# Substitutions in a minibinder against an ArnR1-like winged helix-turn-helix protein

The target was an ArnR1-like winged helix-turn-helix domain-containing protein from Sulfolobaceae.

Target sequence: MTQNNPTKIRIYTLVILYVYGEMGFSELYNIIIQKFNITKGGFQHYINQLCNEGLITCRNAFYFVEGYKKKCNITDKGVKELFEIRDLLSLLVNDEGDNQVDKH

Starting binder sequence: SEFRMMSGEEQKELLQELKDVLLREAINFINAFNYMSRKEIERLEKEGDDPERLEEVKALRKKVERLVKNGDKGKAAVDAIAFAYEMRKN

Modelled complex:
Amino acid sequence: MTQNNPTKIRIYTLVILYVYGEMGFSELYNIIIQKFNITKGGFQHYINQLCNEGLITCRNAFYFVEGYKKKCNITDKGVKELFEIRDLLSLLVNDEGDNQVDKH
Amino acid sequence: SEFRMMSGEEQKELLQELKDVLLREAINFINAFNYMSRKEIERLEKEGDDPERLEEVKALRKKVERLVKNGDKGKAAVDAIAFAYEMRKN
Repeated sequence: MTQNNPTKIRIYTLVILYVYGEMGFSELYNIIIQKFNITKGGFQHYINQLCNEGLITCRNAFYFVEGYKKKCNITDKGVKELFEIRDLLSLLVNDEGDNQVDKH
Repeated sequence: SEFRMMSGEEQKELLQELKDVLLREAINFINAFNYMSRKEIERLEKEGDDPERLEEVKALRKKVERLVKNGDKGKAAVDAIAFAYEMRKN
């Protein structure tokens, strides 16, 4: 198995930001590690890649209680990468409703 | 697109994982949509300068309501997420 995880992790990250909106790096990382075996440094590398390509924005924000936090958000360019996935998700969700009964 | 560059098995796995997230959170996305779209209709009615947009949002609310009543919460959530993204841009 020669699985290439960079593209899968990048797309999953874009979808999470599209679905939930702007999110802190730590919060996003905690979601990602539920599906992928990746270190925080490794994930930071993907975030930097996505930022450099213009698919997400990353900003430092000051919060009076929490201090400075990195916030990530998807861009219109990033959403364009999801067009095929968005359409497919709409179709696949209906199949899930029908598949409930056919476990055996 | 990057999705097309993935293997067929990677595509299937990613779509299944995303489908699970979408269905788990569907009610939250739909509730946020109902609030945001109501506020947008109120703004458009008050300003009165974009009747085409007003009719679009009203039609979308009816579509989402119909999808929910028919048990198509996933489709409703997809529309709700897309609306939320467009509202955040502005």

All structures and effects on binding described here are a model's predictions, presumably reasonable but never measured.

## Trial 1: A82V

A82V made a poorer predicted binder than the starting design, which remained the baseline. In binder helix 3, A82 only grazed target Y18. The variant could not be placed reliably, so I could only guess that the branched valine was too bulky or suited the helix less well.

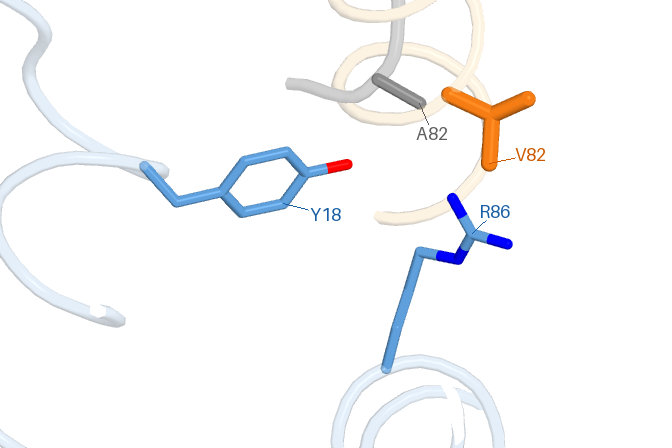
A82V overlaid on the baseline pose near target Y18 and R86, with the old side chain gray, the new one orange and target residues blue. Each close-up shows one of several predicted models, with close polar atoms joined by dashes; the description keeps to bonds found in a majority of the models.

## Trial 2: E17K

Reversing a charge in binder helix 1 with E17K was predicted to be damaging. The glutamate had rested against target K35. No dependable pose emerged, but repulsion between the two lysines was a plausible cause.

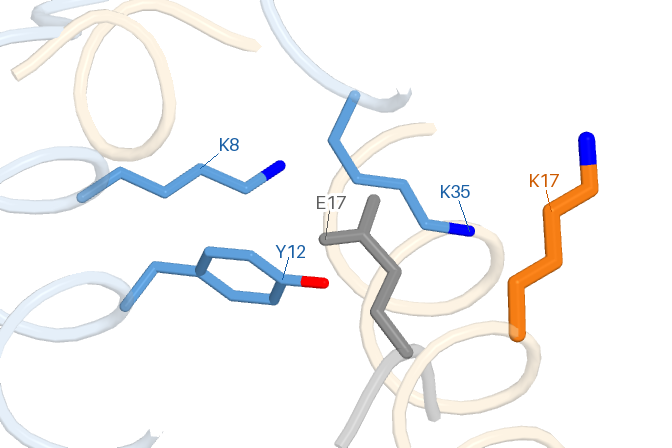
E17K on the baseline pose, with target K8, Y12 and K35.

## Trial 3: L14P and L15V

Together, L14P and L15V gave a poorer predicted binder, with no settled pose. From helix 1, binder L14 had lain against target I11 and Y12, and L15 against target L88, L89 and L92. Proline disrupts helices and valine has less reach than leucine, so either could have been responsible.

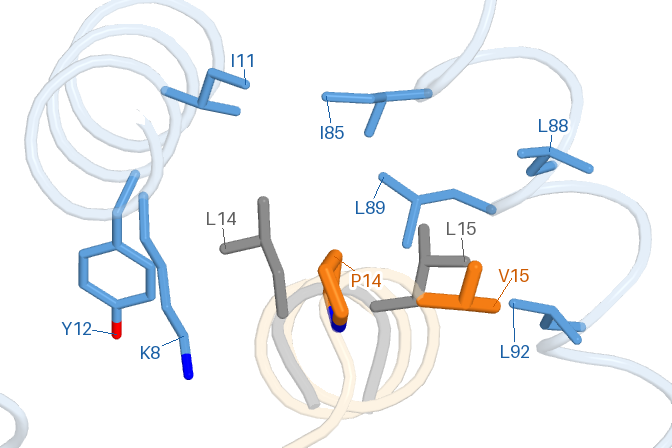
L14P and L15V on the baseline pose, with target I11, Y12, L88, L89 and L92.

## Trial 4: D72K

D72K was predicted to be strongly advantageous and became the baseline. This binder loop residue only brushed target N94, whether aspartate or lysine, while elsewhere binder F3 gained packing against target E84. Those contacts hardly explained so large a gain. A positive charge may have suited the target's acidic stretch around E96 and D98.

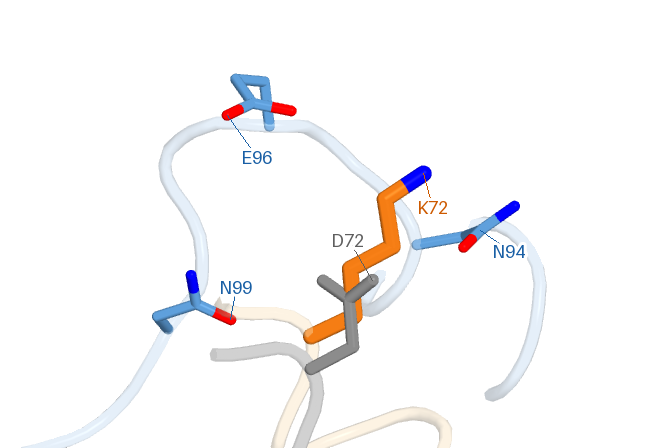
D72K with target N94, E96 and N99.

## Trial 5: M6D

M6D produced a far poorer predicted binder than the new baseline. From the binder's N-terminal loop, the methionine had leaned on target T7 and K8. Aspartate might have paired with that lysine, but the variant had no convincing pose, suggesting that a long nonpolar side chain mattered more.

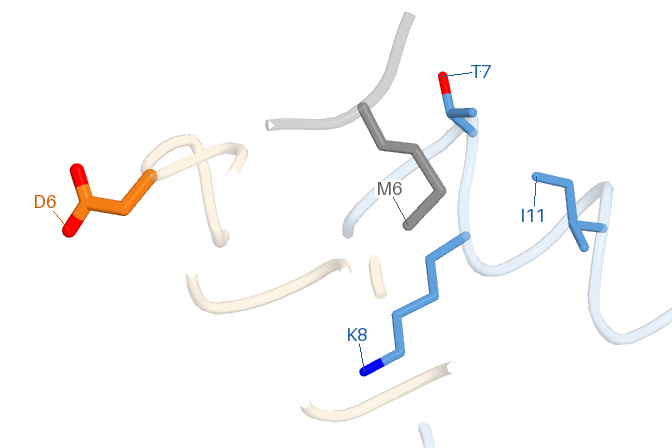
M6D on the baseline pose, with target T7, K8 and I11.

## Trial 6: V21Q

The helix 1 substitution V21Q was predicted to be severely damaging. Binder V21 had made only marginal contact with target Y20, too little to explain why the variant lacked a reliable pose. Perhaps a longer, polar side chain fitted badly at the edge of the nonpolar interface.

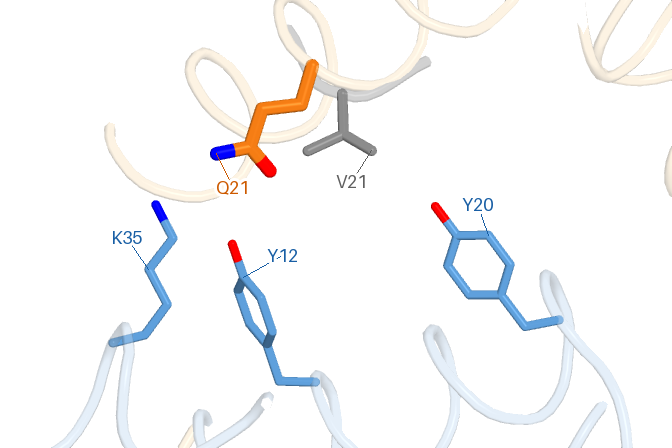
V21Q on the baseline pose, with target Y12, Y20 and K35.

## Trial 7: L14D and L18I

Combining L14D with L18I gave a much poorer predicted binder that could not be placed with confidence. Binder L14 had covered target K8, I11 and Y12, and L18, a turn along, had met target Y12, V15 and L89. Burying a carboxylate was probably costly, but isoleucine's different branching could also have contributed.

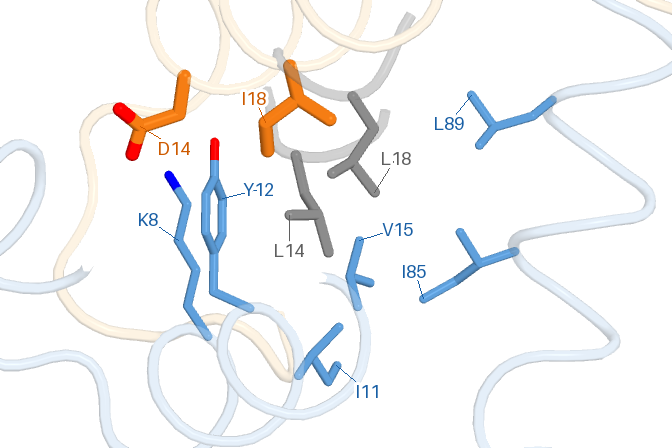
L14D and L18I on the baseline pose, with target K8, I11, Y12, V15 and L89.

## Trial 8: L15V and I27L

L15V with I27L was predicted to be highly damaging. The valine kept target L88 and L92 but lost L89, and binder V21 picked up target Y12. Binder position 27, also in helix 1, had no consistent target contact in either form. Thinner packing at position 15 was the likelier cause, though this trial could not separate the two.

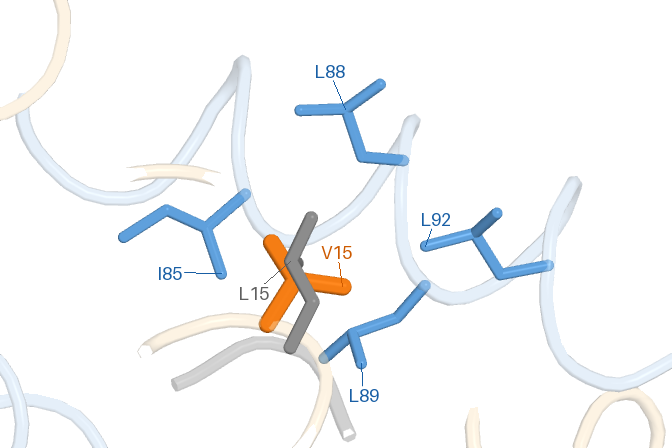
L15V with target I85, L88, L89 and L92.

## Trial 9: M5Q and V78L

M5Q and V78L together made a better predicted binder, and both entered the baseline. Binder loop position 5 had no lasting target contact before or after. In helix 3, V78 had touched target R86, whereas L78 lay against target L89 and S90. Binder L15 also gained target I85, and binder E17 gained packing and a salt bridge with target K35. Leucine may have filled the space beside the target helix better, but neither substitution was tried alone.

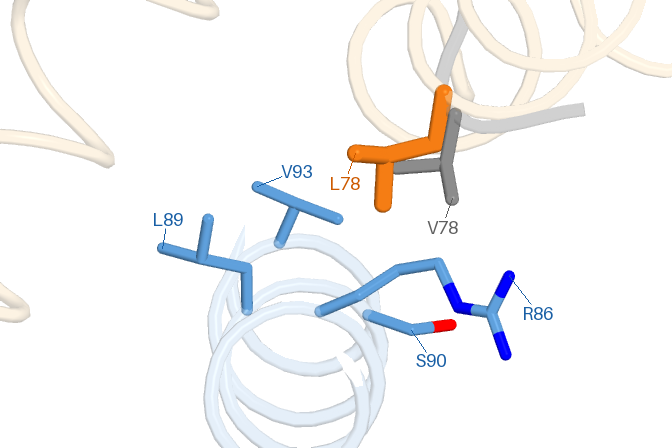
V78L with target R86, L89, S90 and V93.

## Trial 10: E17F

E17F was predicted to be damaging. The glutamate had formed salt bridges with target K8 and K35 and a hydrogen bond with target Y12. Phenylalanine packed against Y12 and K35 but could make none of those polar links. Taken with E17K, this suggested that the site between the two target lysines favored a negative charge.

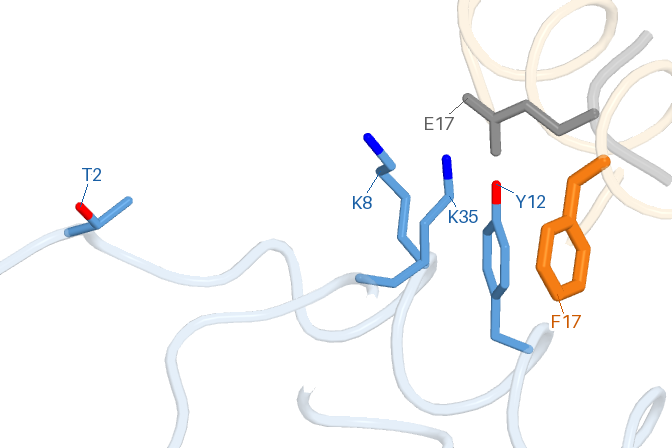
E17F with target K8, Y12 and K35.

## Trial 11: K72H and G74F

With K72H and G74F, the design was a far poorer predicted binder and had no trustworthy pose. Binder K72 had skimmed target N94, D98 and N99, while G74, in helix 3, just reached target V93. A phenyl ring may have found no room there, or the loss of positive charge may have hurt.

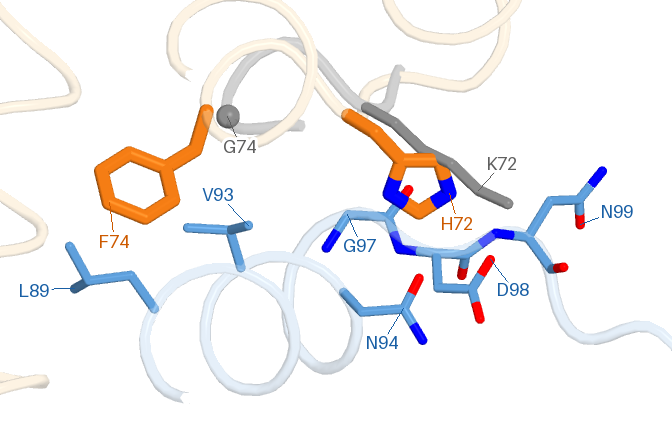
K72H and G74F on the baseline pose, with target V93, N94, D98 and N99.

## Trial 12: L78S and A82I

The helix 3 pair L78S and A82I was predicted to be very damaging, and the pose became uncertain. Serine removed the nonpolar bulk that had met target L89 and S90. Isoleucine put a branched side chain beside target Y18, as A82V had. Either could have accounted for the loss.

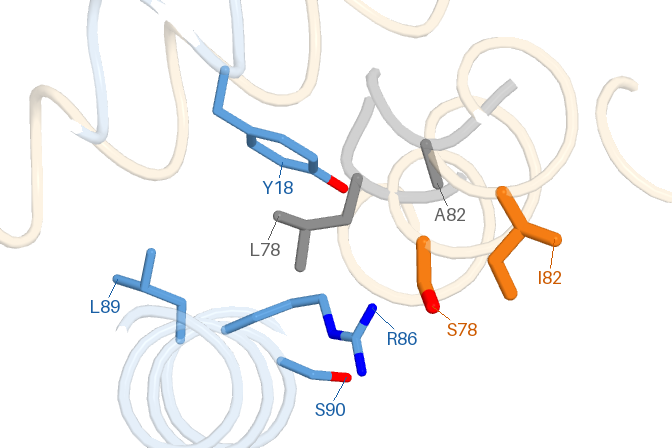
L78S and A82I on the baseline pose, with target Y18, R86, L89 and S90.

## Trial 13: L15V

On its own, L15V gave a far poorer predicted binder. Valine retained target L88, L89 and L92 but no longer reached I85. Nearby, binder L14 and E17 both lost contact with target Y12, and E17 stopped packing against target K35. I inferred that leucine's full length helped seat this part of helix 1, which also fitted both earlier pairs containing L15V.

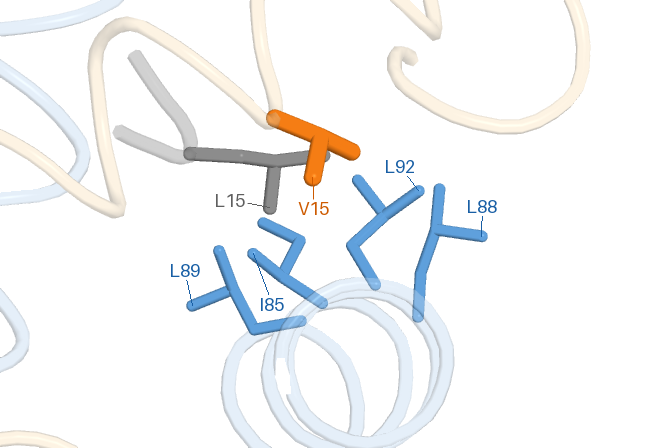
L15V with target I85, L88, L89 and L92.

## Trial 14: E2R and L14S

E2R with L14S was predicted to be severely damaging and yielded no credible pose. In the N-terminal loop, binder E2 had touched target T7 and formed a salt bridge with target R10, where arginine would face a like charge. Serine at position 14 meanwhile offered little to target K8, I11 and Y12. The two effects could not be separated.

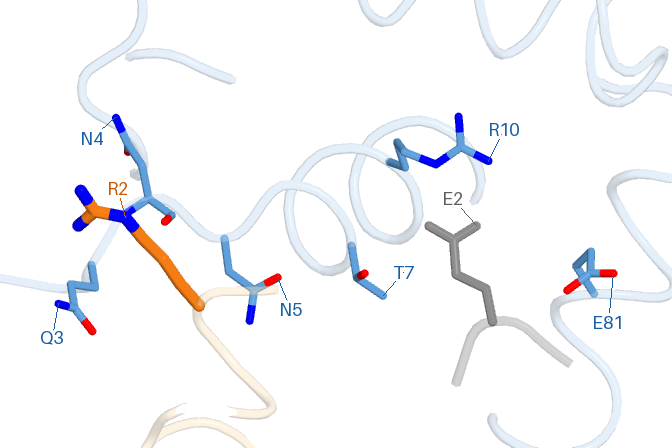
E2R on the baseline pose, with target T7, R10 and E81.

## Trial 15: E2L

E2L was predicted to be advantageous and was carried forward. Leucine gave up the salt bridge to target R10 but kept the packing against T7 and R10 and the backbone hydrogen bond to target E81. It also reached target I11 and L55, and this added nonpolar contact apparently outweighed the lost charge pair. Farther away, binder R88 gained a hydrogen bond to the backbone of target V19, while binder F29 lost target Y20.

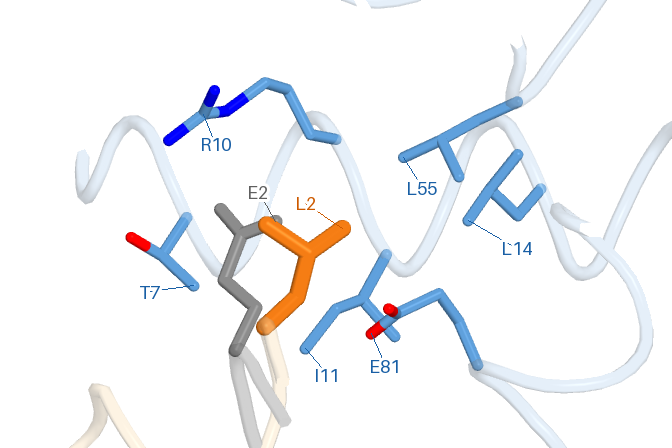
E2L with target T7, R10, I11, L55 and E81.

## Trial 16: K72Y

K72Y was predicted to be tolerated, with essentially no change, and the baseline kept its lysine. K72 had by then formed a hydrogen bond with target N94, and tyrosine packed against the same residue instead. Positive charge therefore seemed dispensable, and D72K may have helped mainly by removing an aspartate from an acidic neighborhood.

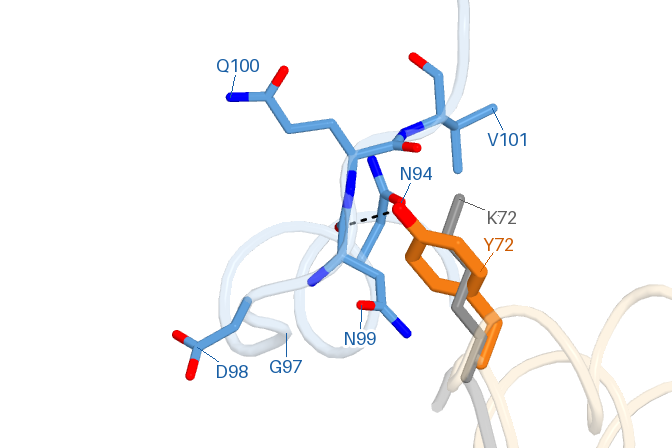
K72Y with target N94, D98 and N99.

## Trial 17: L14K

L14K made a far poorer predicted binder, without a reliable pose. Lysine put a charge where leucine had lain against target I11 and Y12, next to the positive target K8. This single substitution supported what the proline, aspartate and serine pairs had only suggested: position 14 probably needed a nonpolar side chain suited to a helix.

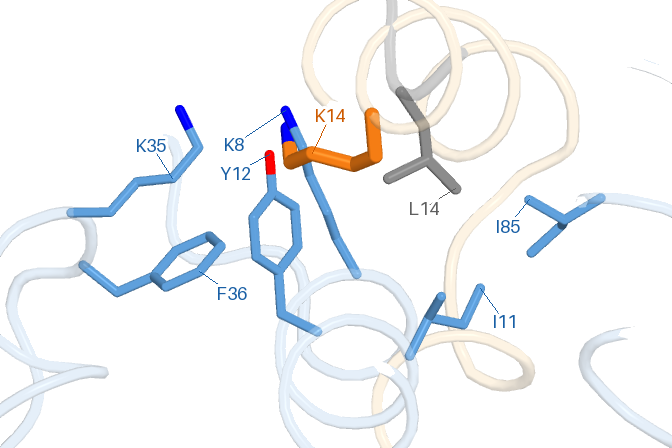
L14K on the baseline pose, with target K8, I11 and Y12.

## The final design and what the predictions favored

The best design came from trial 15 and carried E2L, M5Q, D72K and V78L. It was a far better predicted binder than the start, with a confidently modelled interface.

Final binder sequence: SLFRQMSGEEQKELLQELKDVLLREAINFINAFNYMSRKEIERLEKEGDDPERLEEVKALRKKVERLVKNGKKGKAALDAIAFAYEMRKN

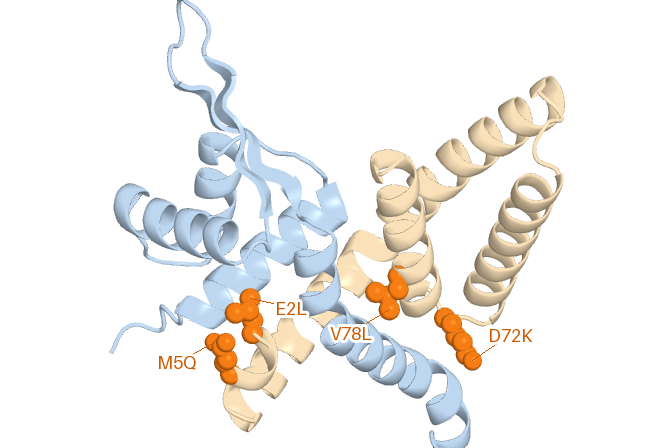
The final complex, with the target pale blue, the binder pale orange and side chains differing from the start as orange spheres.

The predictions favored a nonpolar face on binder helix 1, with L14 against target I11 and Y12, L15 against target I85, L88, L89 and L92, and L18 against target Y12, V15 and L89. In the N-terminal loop, binder L2 and M6 extended that surface around target T7. At its edge, binder position 17 did best as a glutamate bridging target K8 and K35.

On helix 3, binder L78 met target L89 and S90, although its benefit was seen only alongside M5Q. Binder I81, Y85, R88 and K89 engaged the target around Y18, V19 and D76, but were never varied. In the preceding loop, position 72 accepted lysine or tyrosine.

The predictions disfavored aspartate at binder positions 6 and 72, a charge at 14, the shorter valine at 15, loss of the acid at 17 and glutamine at 21. They also favored keeping binder A82 small and, less certainly, G74.